# An antibody Fv against a Trypanosoma RRM domain

The antibody covers one helix of a Trypanosoma RRM domain-containing protein, the strand beside it and the neighbouring loops. This surface mixes exposed hydrophobic side chains with several acidic ones, and an arginine projects from the middle of the helix.

Target sequence: MSNRVCIRCPNSVSDEQALLRICSSFGDITDFSLLNSTSGSTTECAFQVEYEEAEDAVAAAGNMNGMEFDGSHLRVFVMRTGK

Starting Fv: VH: QVQLPESGPRLVKPSETLSLTCSVSGESIGSGFELLTWIRQHPGKGLEWIGNIDPKGGTKYSPSLKTRLTISIDTSKNQFYLRLNSATAADTAVYYCARLLFTISKPKGKFTLSAVWGQGTTVTVSS VL: DIVMTQSPLSLPVTPGEPASISCRSSQSLLNGKYKNLIDWYLQKPGQSPQLLIYLVSRRASGVPDRFSGSGSGTYFTLKISRVEAEDVGVYYCMQILHSPPTFGQGTKVEIK

Modelled complex:
Amino acid sequence: MSNRVCIRCPNSVSDEQALLRICSSFGDITDFSLLNSTSGSTTECAFQVEYEEAEDAVAAAGNMNGMEFDGSHLRVFVMRTGK
Amino acid sequence: QVQLPESGPRLVKPSETLSLTCSVSGESIGSGFELLTWIRQHPGKGLEWIGNIDPKGGTKYSPSLKTRLTISIDTSKNQFYLRLNSATAADTAVYYCARLLFTISKPKGKFTLSAVWGQGTTVTVSS
Amino acid sequence: DIVMTQSPLSLPVTPGEPASISCRSSQSLLNGKYKNLIDWYLQKPGQSPQLLIYLVSRRASGVPDRFSGSGSGTYFTLKISRVEAEDVGVYYCMQILHSPPTFGQGTKVEIK
């Protein structure tokens, strides 16, 4: 189990600041990347977020998965180690 | 280091357009996870959010001002703008721009929010 | 719009003693099981506002550890463990979760 979370959003994310603030509420973030900035996807991560503590990544995935954001429902899960 | 001076006419006649420029210096806008914001403060009163724009041009506006309000950005000039049509005396205020940015603290790499505000410019709407 | 109500509106303080400012929202700011989106700003006399606290409880860069924030739901608190003369000014809370973002009316802290 890694410290990284994948966020998939079917629509492109328009409020990146709000999403980053929500992610930060679960713990200290050590890295984040916007990966799918031009279109939504159900198969690719829109964001990847790395937490300092693995427990915070688990909490983020558990709370954010299925959350309504920006007119759609997020898919959020902890990534495999090394990804 | 990063500074956000506001500029524009300090006196605006009723029914005319209030136009302000926020010039960002010290860092380029458009290269991070940032939000560029306008806030105002009426005489002797508290702060009121006007609206914001992200570097990709996405805007959000205060519902009370939305029908008169345009915020725009020019990343090549490192500037963003406030345009408020049909000004009235109720628009008399100190206007601030602000830049909110998530940054990485080195060497540990923790993300933190930084916020830098301009010094403010007083705009008076009066005949 | 979410109304943020601060108390007290005026807070005379003695240097070296603790101070506490509250901020109450007209609707719950809970976002599931995680922290609320509350910021605290200080506007010192003659200056523009500066960020003190974000995400309810995180200190902004350069903010002394005598400042702390807490709360959830509808009730939030900023505490200064030992007030210093440089802490005078107007403190504002701000909610960002619901559009539009809204500020409290401000709490003026001054040395008595």
């Amino acid at each position: 189990m890694s410290n990284r979370v994948c966020i998939r959003c079917p629509n492109s994310v328009s409020d990146e600041q709000a999403l980053l603030r929500i992610c930060s509420s679960f713990g200290d973030i050590t890295d984040f990347s916007l990966l799918n900035s031009t279109s939504g996807s159900t198969t690719e991560c829109a964001f990847q977020v790395e937490y300092e503590e693995a427990e915070d990544a688990v909490a983020a995935a558990g709370n954010m998965n299925g959350m309504e954001f920006d007119g759609s429902h997020l898919r959020v899960f902890v990534m495999r180690t090394g990804k | 280091q990063v500074q956000l001076p506001e500029s524009g006419p300090r006196l605006v006649k009723p029914s005319e357009t209030l136009s302000l420029t926020c010039s960002v210096s010290g860092e380029s806008i458009g290269s991070g996870f940032e939000l560029l914001t306008w806030i105002r403060q009426h005489p002797g009163k508290g702060l009121e959010w006007i609206g914001n724009i992200d570097p990709k041009g996405g805007t959000k506006y205060s519902p009370s001002l939305k029908t008169r309000l345009t915020i725009s950005i020019d990343t090549s000039k490192n500037q963003f703008y406030l345009r408020l049509n049909s000004a009235t005396a109720a628009d008399t205020a100190v206007y601030y721009c602000a830049r909110l940015l998530f940054t990485i603290s080195k060497p540990k790499g923790k993300f933190t929010l930084s916020a830098v505000w301009g010094q403010g410019t007083t705009v008076t709407v009066s005949s | 719009d979410i109304v943020m109500t601060q108390s007290p509106l005026s807070l005379p303080v003695t240097p070296g003693e603790p101070a506490s400012i509250s901020c109450r929202s007209s609707q719950s700011l809970l976002n599931g099981k995680y922290k609320n989106l509350i910021d605290w700003y200080l506007q010192k006399p003659g200056q523009s506002p500066q960020l003190l606290i974000y995400l309810v409880s995180r200190r902004a860069s350069g903010v002394p550890d005598r400042f702390s924030g807490s709360g959830s739901g509808t009730y939030f608190t900023l505490k200064i463990s030992r007030v210093e003369a440089e802490d005078v000014g107007v403190y504002y809370c701000m909610q960002i979760l619901h559009s539009p973002p809204t500020f409290g009316q401000g709490t003026k802290v001054e040395i008595k």

All structures and effects on binding described here come from computational prediction, with no laboratory measurement behind them. Antibody residues carry H: or L: for the heavy or light chain, and target residues have no prefix. Numbering is sequential along each chain. Each variant is built on and compared with the parent, the best design so far.

## 1. L:Arg58→Asn

Variant L:Arg58→Asn behaves as a compromised binder in the prediction. In the parent, this CDR-L2 arginine forms a salt bridge with Asp28 and hydrogen bonds to the backbone of Ser24 and Gly27. The variant has no reliable pose, but a short, neutral asparagine probably cannot replace that network.

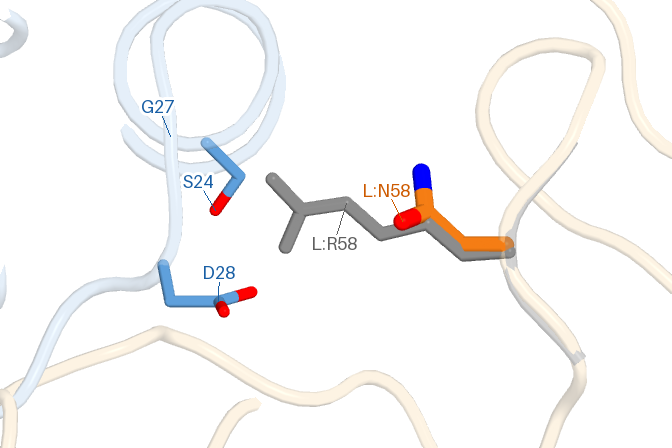
L:Arg58→Asn laid onto the parent's pose near Ser24, Gly27 and Asp28, with the old side chain gray, the new one orange and target residues blue. Each close-up shows one of several predicted models, with close polar atoms joined by dashes; only those that persist from model to model count as bonds in the text.

## 2. L:Leu55→Pro

Predicted engagement of the target by the L:Leu55→Pro variant is essentially unchanged. The CDR-L2 leucine rests against Arg21 and Ser24, whereas proline meets Ser25, and L:Leu37 picks up Ile22. One modest set of contacts seems to substitute for another, and the parent is kept.

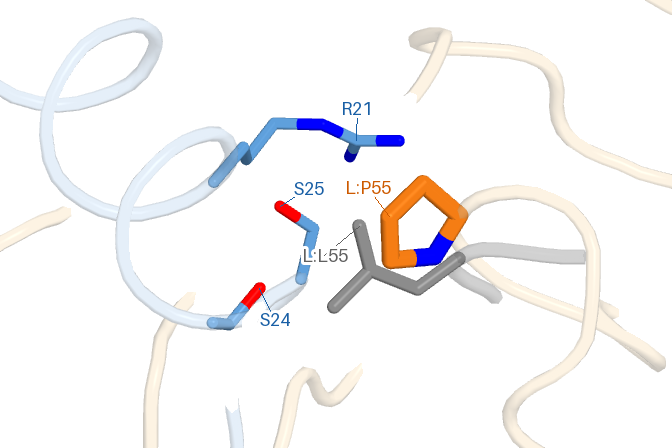
L:Leu55→Pro beside Arg21, Ser24 and Ser25.

## 3. L:Asp39→Gln

The binder with L:Asp39→Gln is expected to bind less avidly than the parent. The CDR-L1 aspartate pairs with Arg21 on the target helix. Glutamine can hydrogen bond but has no charge, so the lost salt bridge is the likely cost, although the variant cannot be placed with confidence.

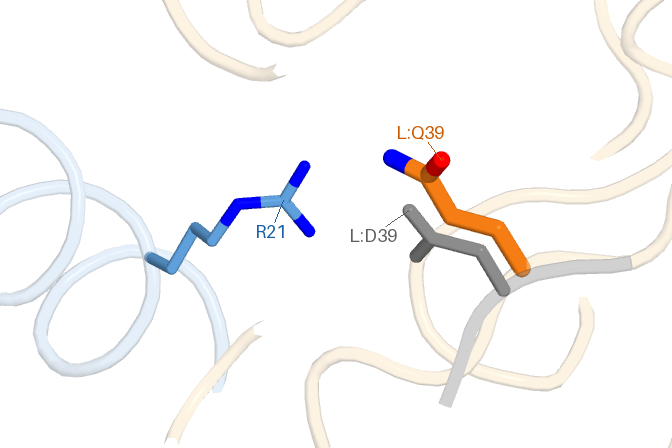
L:Asp39→Gln superposed on the parent's pose, with Arg21.

## 4. L:Lys33→Leu/L:Tyr34→Ser

L:Lys33→Leu/L:Tyr34→Ser seems to diminish predicted affinity. Both original CDR-L1 residues contact Asn63, and the tyrosine also covers a hydrophobic patch of Ile22, Phe26 and Met67. A small, polar serine may leave that patch exposed, but with two edits and an uncertain pose, neither can be singled out.

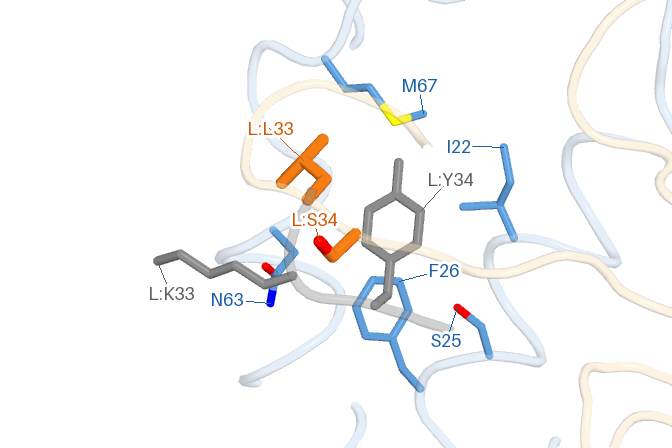
L:Lys33→Leu/L:Tyr34→Ser laid onto the parent's pose near Ile22, Phe26, Asn63 and Met67.

## 5. H:Lys56→Glu

Variant H:Lys56→Glu is modelled as a poorer binder. The CDR-H2 lysine makes a salt bridge with Glu16 at the start of the helix. The new arrangement is unresolved, but reversing the charge presumably turns that attraction into repulsion.

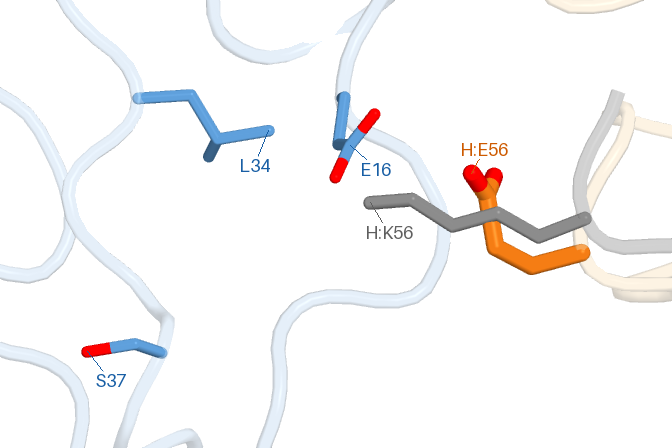
H:Lys56→Glu with Glu16, Leu34 and Ser37.

## 6. H:Leu113→Gly

Computed engagement by the H:Leu113→Gly variant wanes. This CDR-H3 leucine only grazes Gln17 and Arg21, and the variant gives no dependable pose, so direct contacts explain little. Glycine may loosen the loop or remove support for its neighbours.

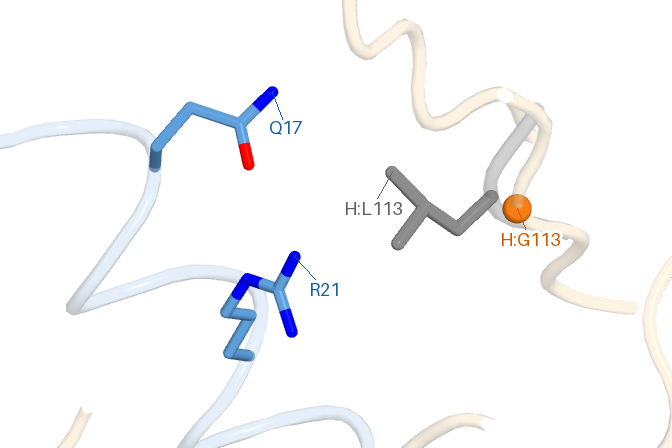
H:Leu113→Gly superposed on the parent's pose beside Gln17 and Arg21.

## 7. L:Tyr34→Val

With L:Tyr34→Val, the Fv is predicted to bind about as avidly as the parent. Valine gives up Asn63 but still touches Ile22, Phe26 and Met67, while L:Leu37 gains contact with Ile22. The patch apparently does not require an aromatic ring. The edit is not carried forward.

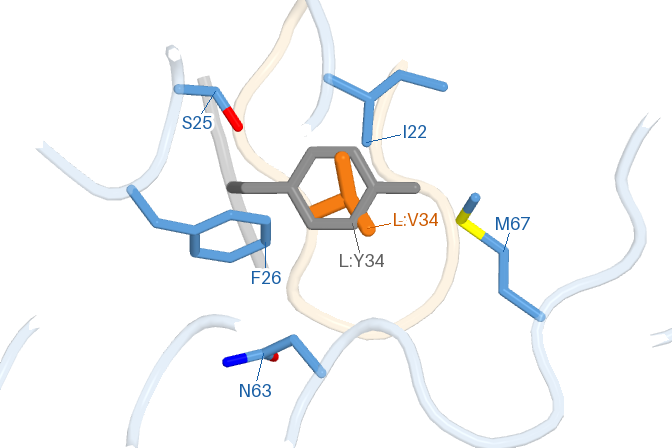
L:Tyr34→Val among Ile22, Phe26, Asn63 and Met67.

## 8. L:Asp39→Arg

L:Asp39→Arg appears to diminish modelled affinity sharply. No trustworthy pose emerges, but the edit removes the partner of Arg21 and puts another positive charge in its place. That would explain why arginine fares worse here than neutral glutamine.

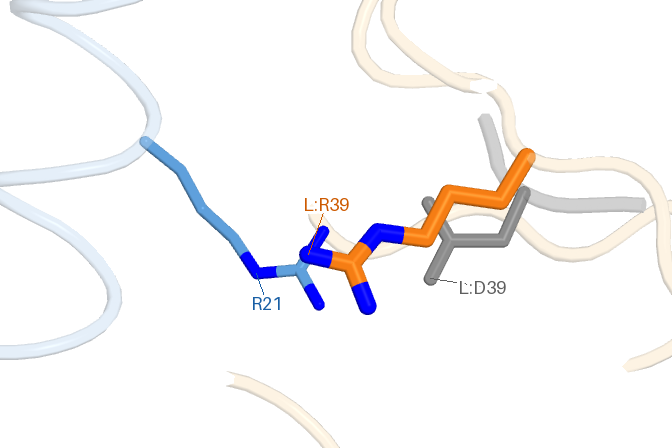
L:Asp39→Arg laid onto the parent's pose, with Arg21.

## 9. L:Leu55→Phe

Variant L:Leu55→Phe comes out of the prediction as a weaker binder. Leucine lies against the helix at Arg21 and Ser24, and how the variant sits is unclear. Since compact proline is tolerated, the likeliest reading is that a phenyl ring is too bulky for this space.

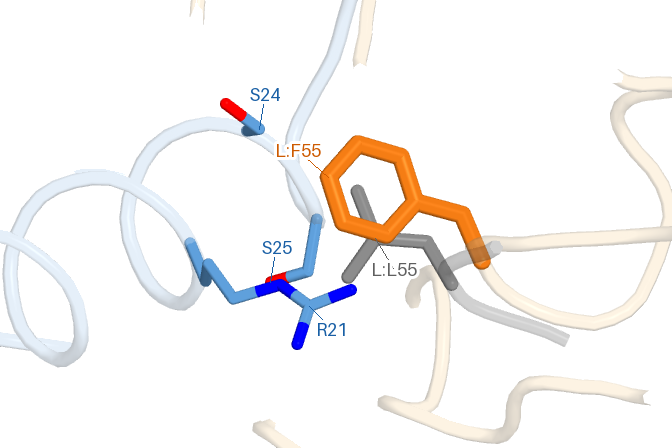
L:Leu55→Phe beside Arg21, Ser24 and Ser25.

## 10. H:Phe111→Lys/L:Arg58→Asn

Engagement by the H:Phe111→Lys/L:Arg58→Asn variant is predicted to wane. H:Phe111 in CDR-H3 lies across Ile29, Asp31 and Phe32 and makes a main-chain hydrogen bond with the backbone of Ile29. Lysine looks a poor substitute for that ring. However, the pose is uncertain and the light-chain edit is already harmful alone, so the lysine's share is unknown.

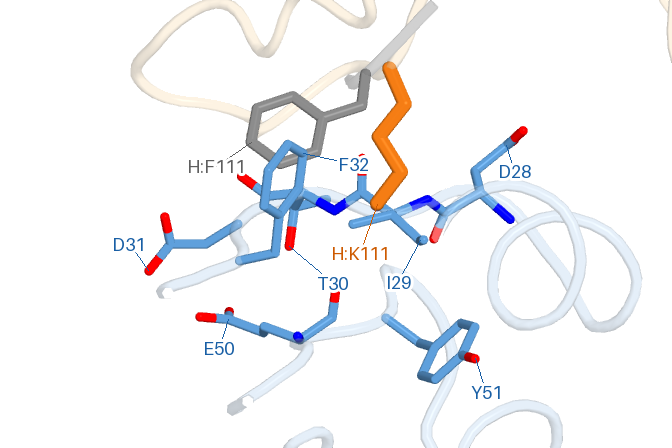
H:Phe111→Lys superposed on the parent's pose near Ile29, Asp31 and Phe32.

## 11. H:Phe102→Tyr

The binder with H:Phe102→Tyr should, by prediction, bind about as avidly as the parent. Either ring at this CDR-H3 position sits on Gln17, Leu20 and Arg21. The added hydroxyl finds no evident partner, and phenylalanine stays.

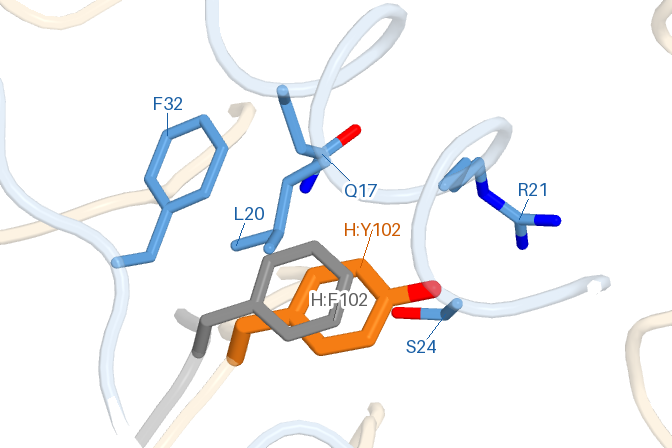
H:Phe102→Tyr with Gln17, Leu20, Arg21, Ser24 and Phe32.

## 12. H:Leu101→His/H:Phe111→Trp

H:Leu101→His/H:Phe111→Trp seems to lower computed affinity. In the parent, H:Leu101 merely brushes Gln17, while H:Phe111 fits along the target strand. Tryptophan might crowd the backbone pairing with Ile29, or histidine might disturb CDR-H3. The edits are not tested separately, and there is no secure pose to decide between them.

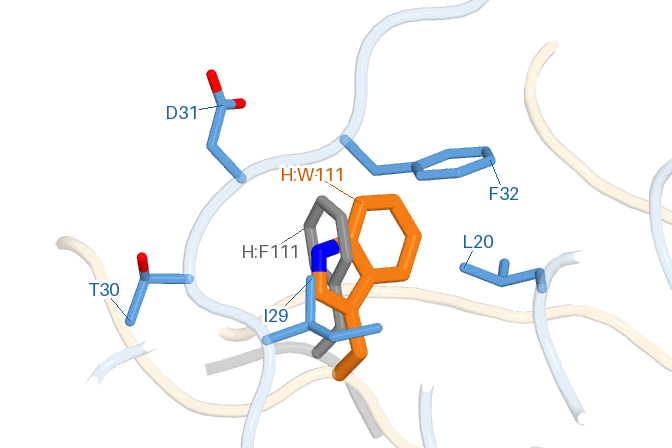
H:Phe111→Trp beside Leu20, Ile29, Asp31 and Phe32.

## 13. L:Tyr34→His

Variant L:Tyr34→His behaves in the model as a binder roughly equivalent to the parent. Histidine only skims Phe26 and Asn63, giving up most of the tyrosine's packing. Together with the valine result, this suggests that close coverage of the patch contributes less than its appearance implies. Tyrosine is retained.

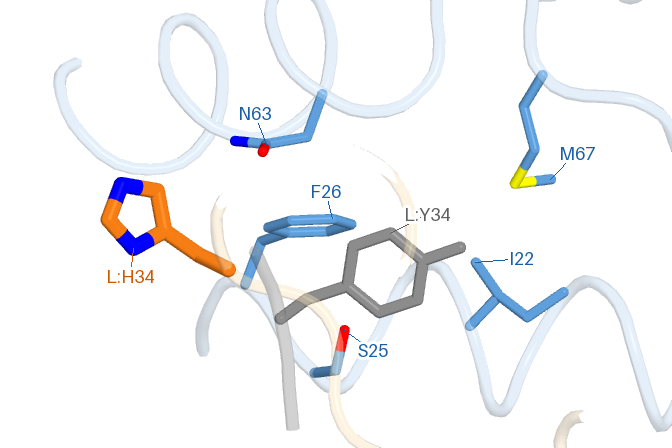
L:Tyr34→His near Ile22, Phe26, Asn63 and Met67.

## 14. L:Gly32→Arg

Predicted engagement by the L:Gly32→Arg variant intensifies, and it becomes the parent. The CDR-L1 glycine makes no consistent contact, and arginine only just reaches Asn63, which hardly explains the gain.

The other changes lie across the interface, where H:Phe33 now meets Glu16 and H:Lys56 hydrogen bonds to the backbone of Val13. The Fv may therefore be seated a little differently. H:Asp54 also comes close to Asp15, putting two negative charges side by side.

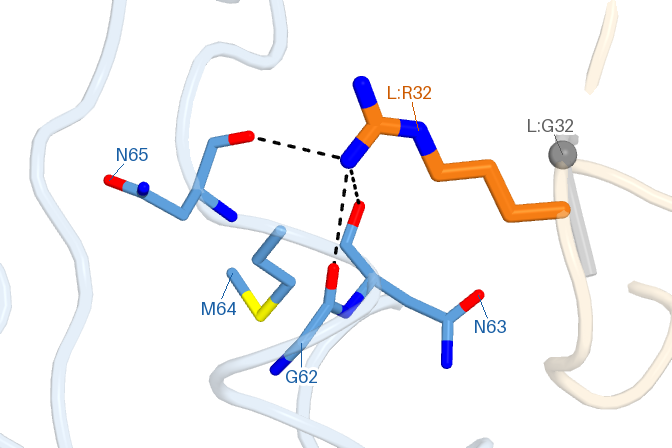
L:Gly32→Arg with Gly62, Asn63, Met64 and Asn65.

## 15. H:Leu35→His/H:Asp54→Asn

The binder with H:Leu35→His/H:Asp54→Asn is expected to bind more avidly than the parent, and both edits are carried forward. In CDR-H1, leucine makes only glancing contact with Asp15 and Gln17, whereas histidine packs against both and hydrogen bonds to them.

In CDR-H2, aspartate hydrogen bonds to Ser14 but presses against the like-charged Asp15. Asparagine removes that repulsion and bonds to the Ser14 backbone. Each edit plausibly suits this polar, acidic corner, though their contributions cannot be separated.

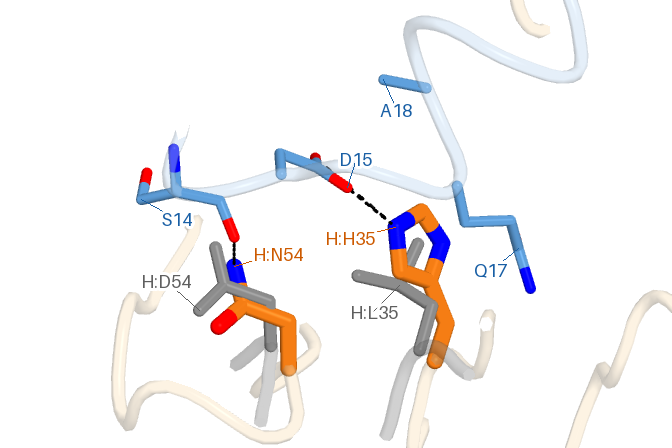
H:Leu35→His/H:Asp54→Asn with Ser14, Asp15, Gln17 and Ala18.

## 16. H:Phe102→Trp

H:Phe102→Trp seems to enhance predicted affinity, and the variant becomes the parent. The indole keeps the contacts with Gln17, Leu20 and Arg21 and extends to Ser24, one turn further along the helix. Tyrosine brought no gain in the earlier parent, so the benefit probably comes from a broader ring surface.

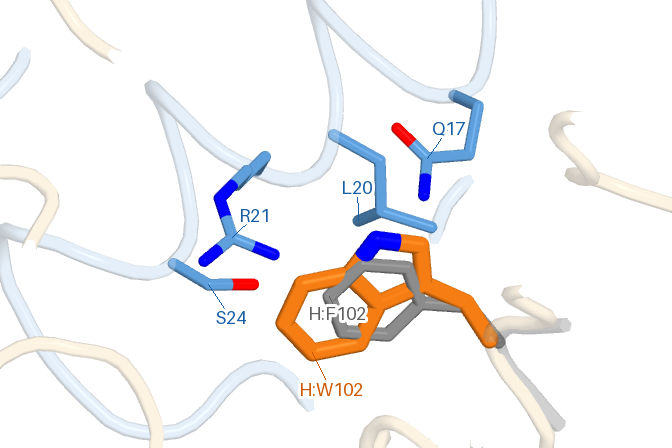
H:Phe102→Trp beside Gln17, Leu20, Arg21 and Ser24.

## 17. H:Glu34→Val/H:Gly109→Asn

Variant H:Glu34→Val/H:Gly109→Asn is modelled as a severely compromised binder. Valine loses the glutamate's faint contact with Gln17, asparagine brushes Ile29 and Thr30 much as glycine does, and H:Ile104 loses its packing against Thr30. These changes seem too small for so large a drop. CDR-H3 may need the backbone freedom of glycine, or the glutamate may help organise CDR-H1, but neither idea is tested alone.

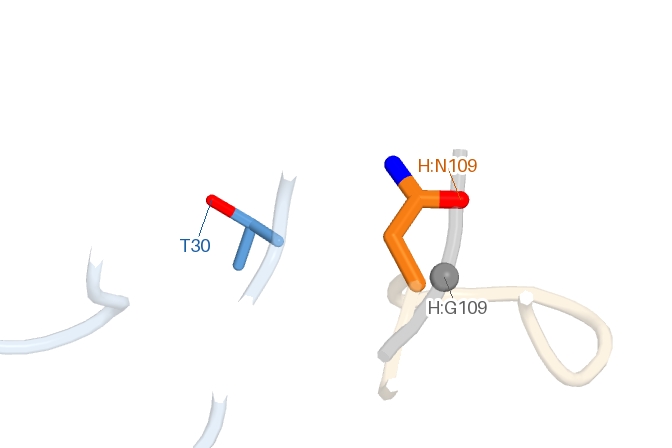
H:Gly109→Asn beside Thr30.

## 18. H:Pro55→Val

Computed engagement by the H:Pro55→Val variant weakens. Neither residue makes a persistent contact with the target, so the effect is presumably indirect. Proline may hold CDR-H2 in a shape that presents its neighbours, H:Asn54 and H:Lys56.

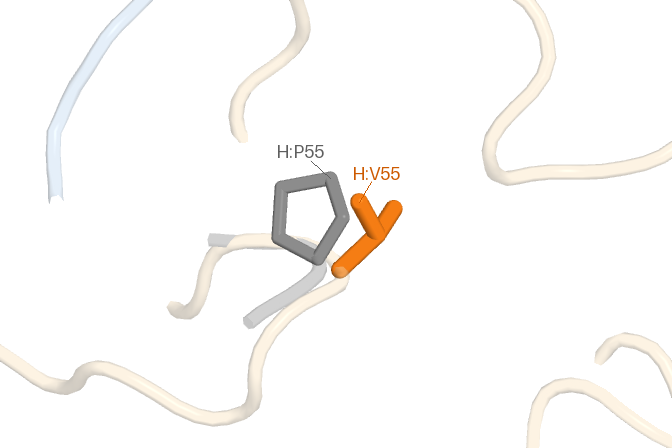
H:Pro55→Val, with no target residue near enough to be drawn.

## The resulting design

The best design is variant 16, which carries L:Gly32→Arg/H:Leu35→His/H:Asp54→Asn/H:Phe102→Trp. It is predicted to bind far better than the starting Fv, and its interface is modelled with confidence.

Final Fv: VH: QVQLPESGPRLVKPSETLSLTCSVSGESIGSGFEHLTWIRQHPGKGLEWIGNINPKGGTKYSPSLKTRLTISIDTSKNQFYLRLNSATAADTAVYYCARLLWTISKPKGKFTLSAVWGQGTTVTVSS VL: DIVMTQSPLSLPVTPGEPASISCRSSQSLLNRKYKNLIDWYLQKPGQSPQLLIYLVSRRASGVPDRFSGSGSGTYFTLKISRVEAEDVGVYYCMQILHSPPTFGQGTKVEIK

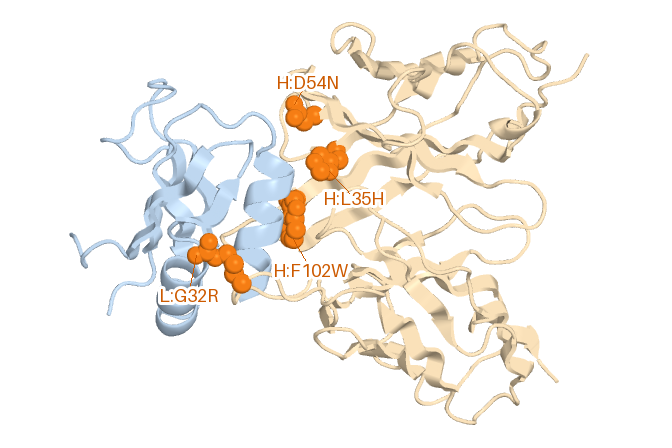
The whole final complex, with the target pale blue, the Fv pale orange and the side chains that differ from the start as orange spheres.

## What this target wants from a binder

The predictions favor an aromatic centre surrounded by matched charges. H:Trp102 spreads along the helix and is the best of the rings tried there, while H:Phe33 and H:Phe111 cover Leu20 and Phe32. Around them, the preferred residues are an acid at L:39 for Arg21, arginine at L:58 for Asp28 and the nearby backbone, and lysine at H:56 for Glu16. H:Lys60 pairs with Asp15, and H:Lys110 with Asp28 and Glu52, although neither is tested by an edit.

Near Ser14, Asp15 and Gln17, the predictions favor polar hydrogen-bonding side chains, supplied together by H:His35 and H:Asn54. At the opposite edge they favor arginine at L:32, which reaches the backbone of Asn65 in the final model. There is latitude at L:34, which accepts tyrosine, valine or histidine, and at L:55, which accepts leucine or proline.

The changes to avoid are neutralising or reversing the charges in the tested salt bridges and putting a bulky ring at L:55. H:Phe111 is safest kept, though it is replaced only in paired edits. Finally, sparse contact does not make a position free to change: predicted binding falls on editing H:Leu113, H:Pro55, or H:Glu34 and H:Gly109 together, possibly because they shape the loops that meet the target.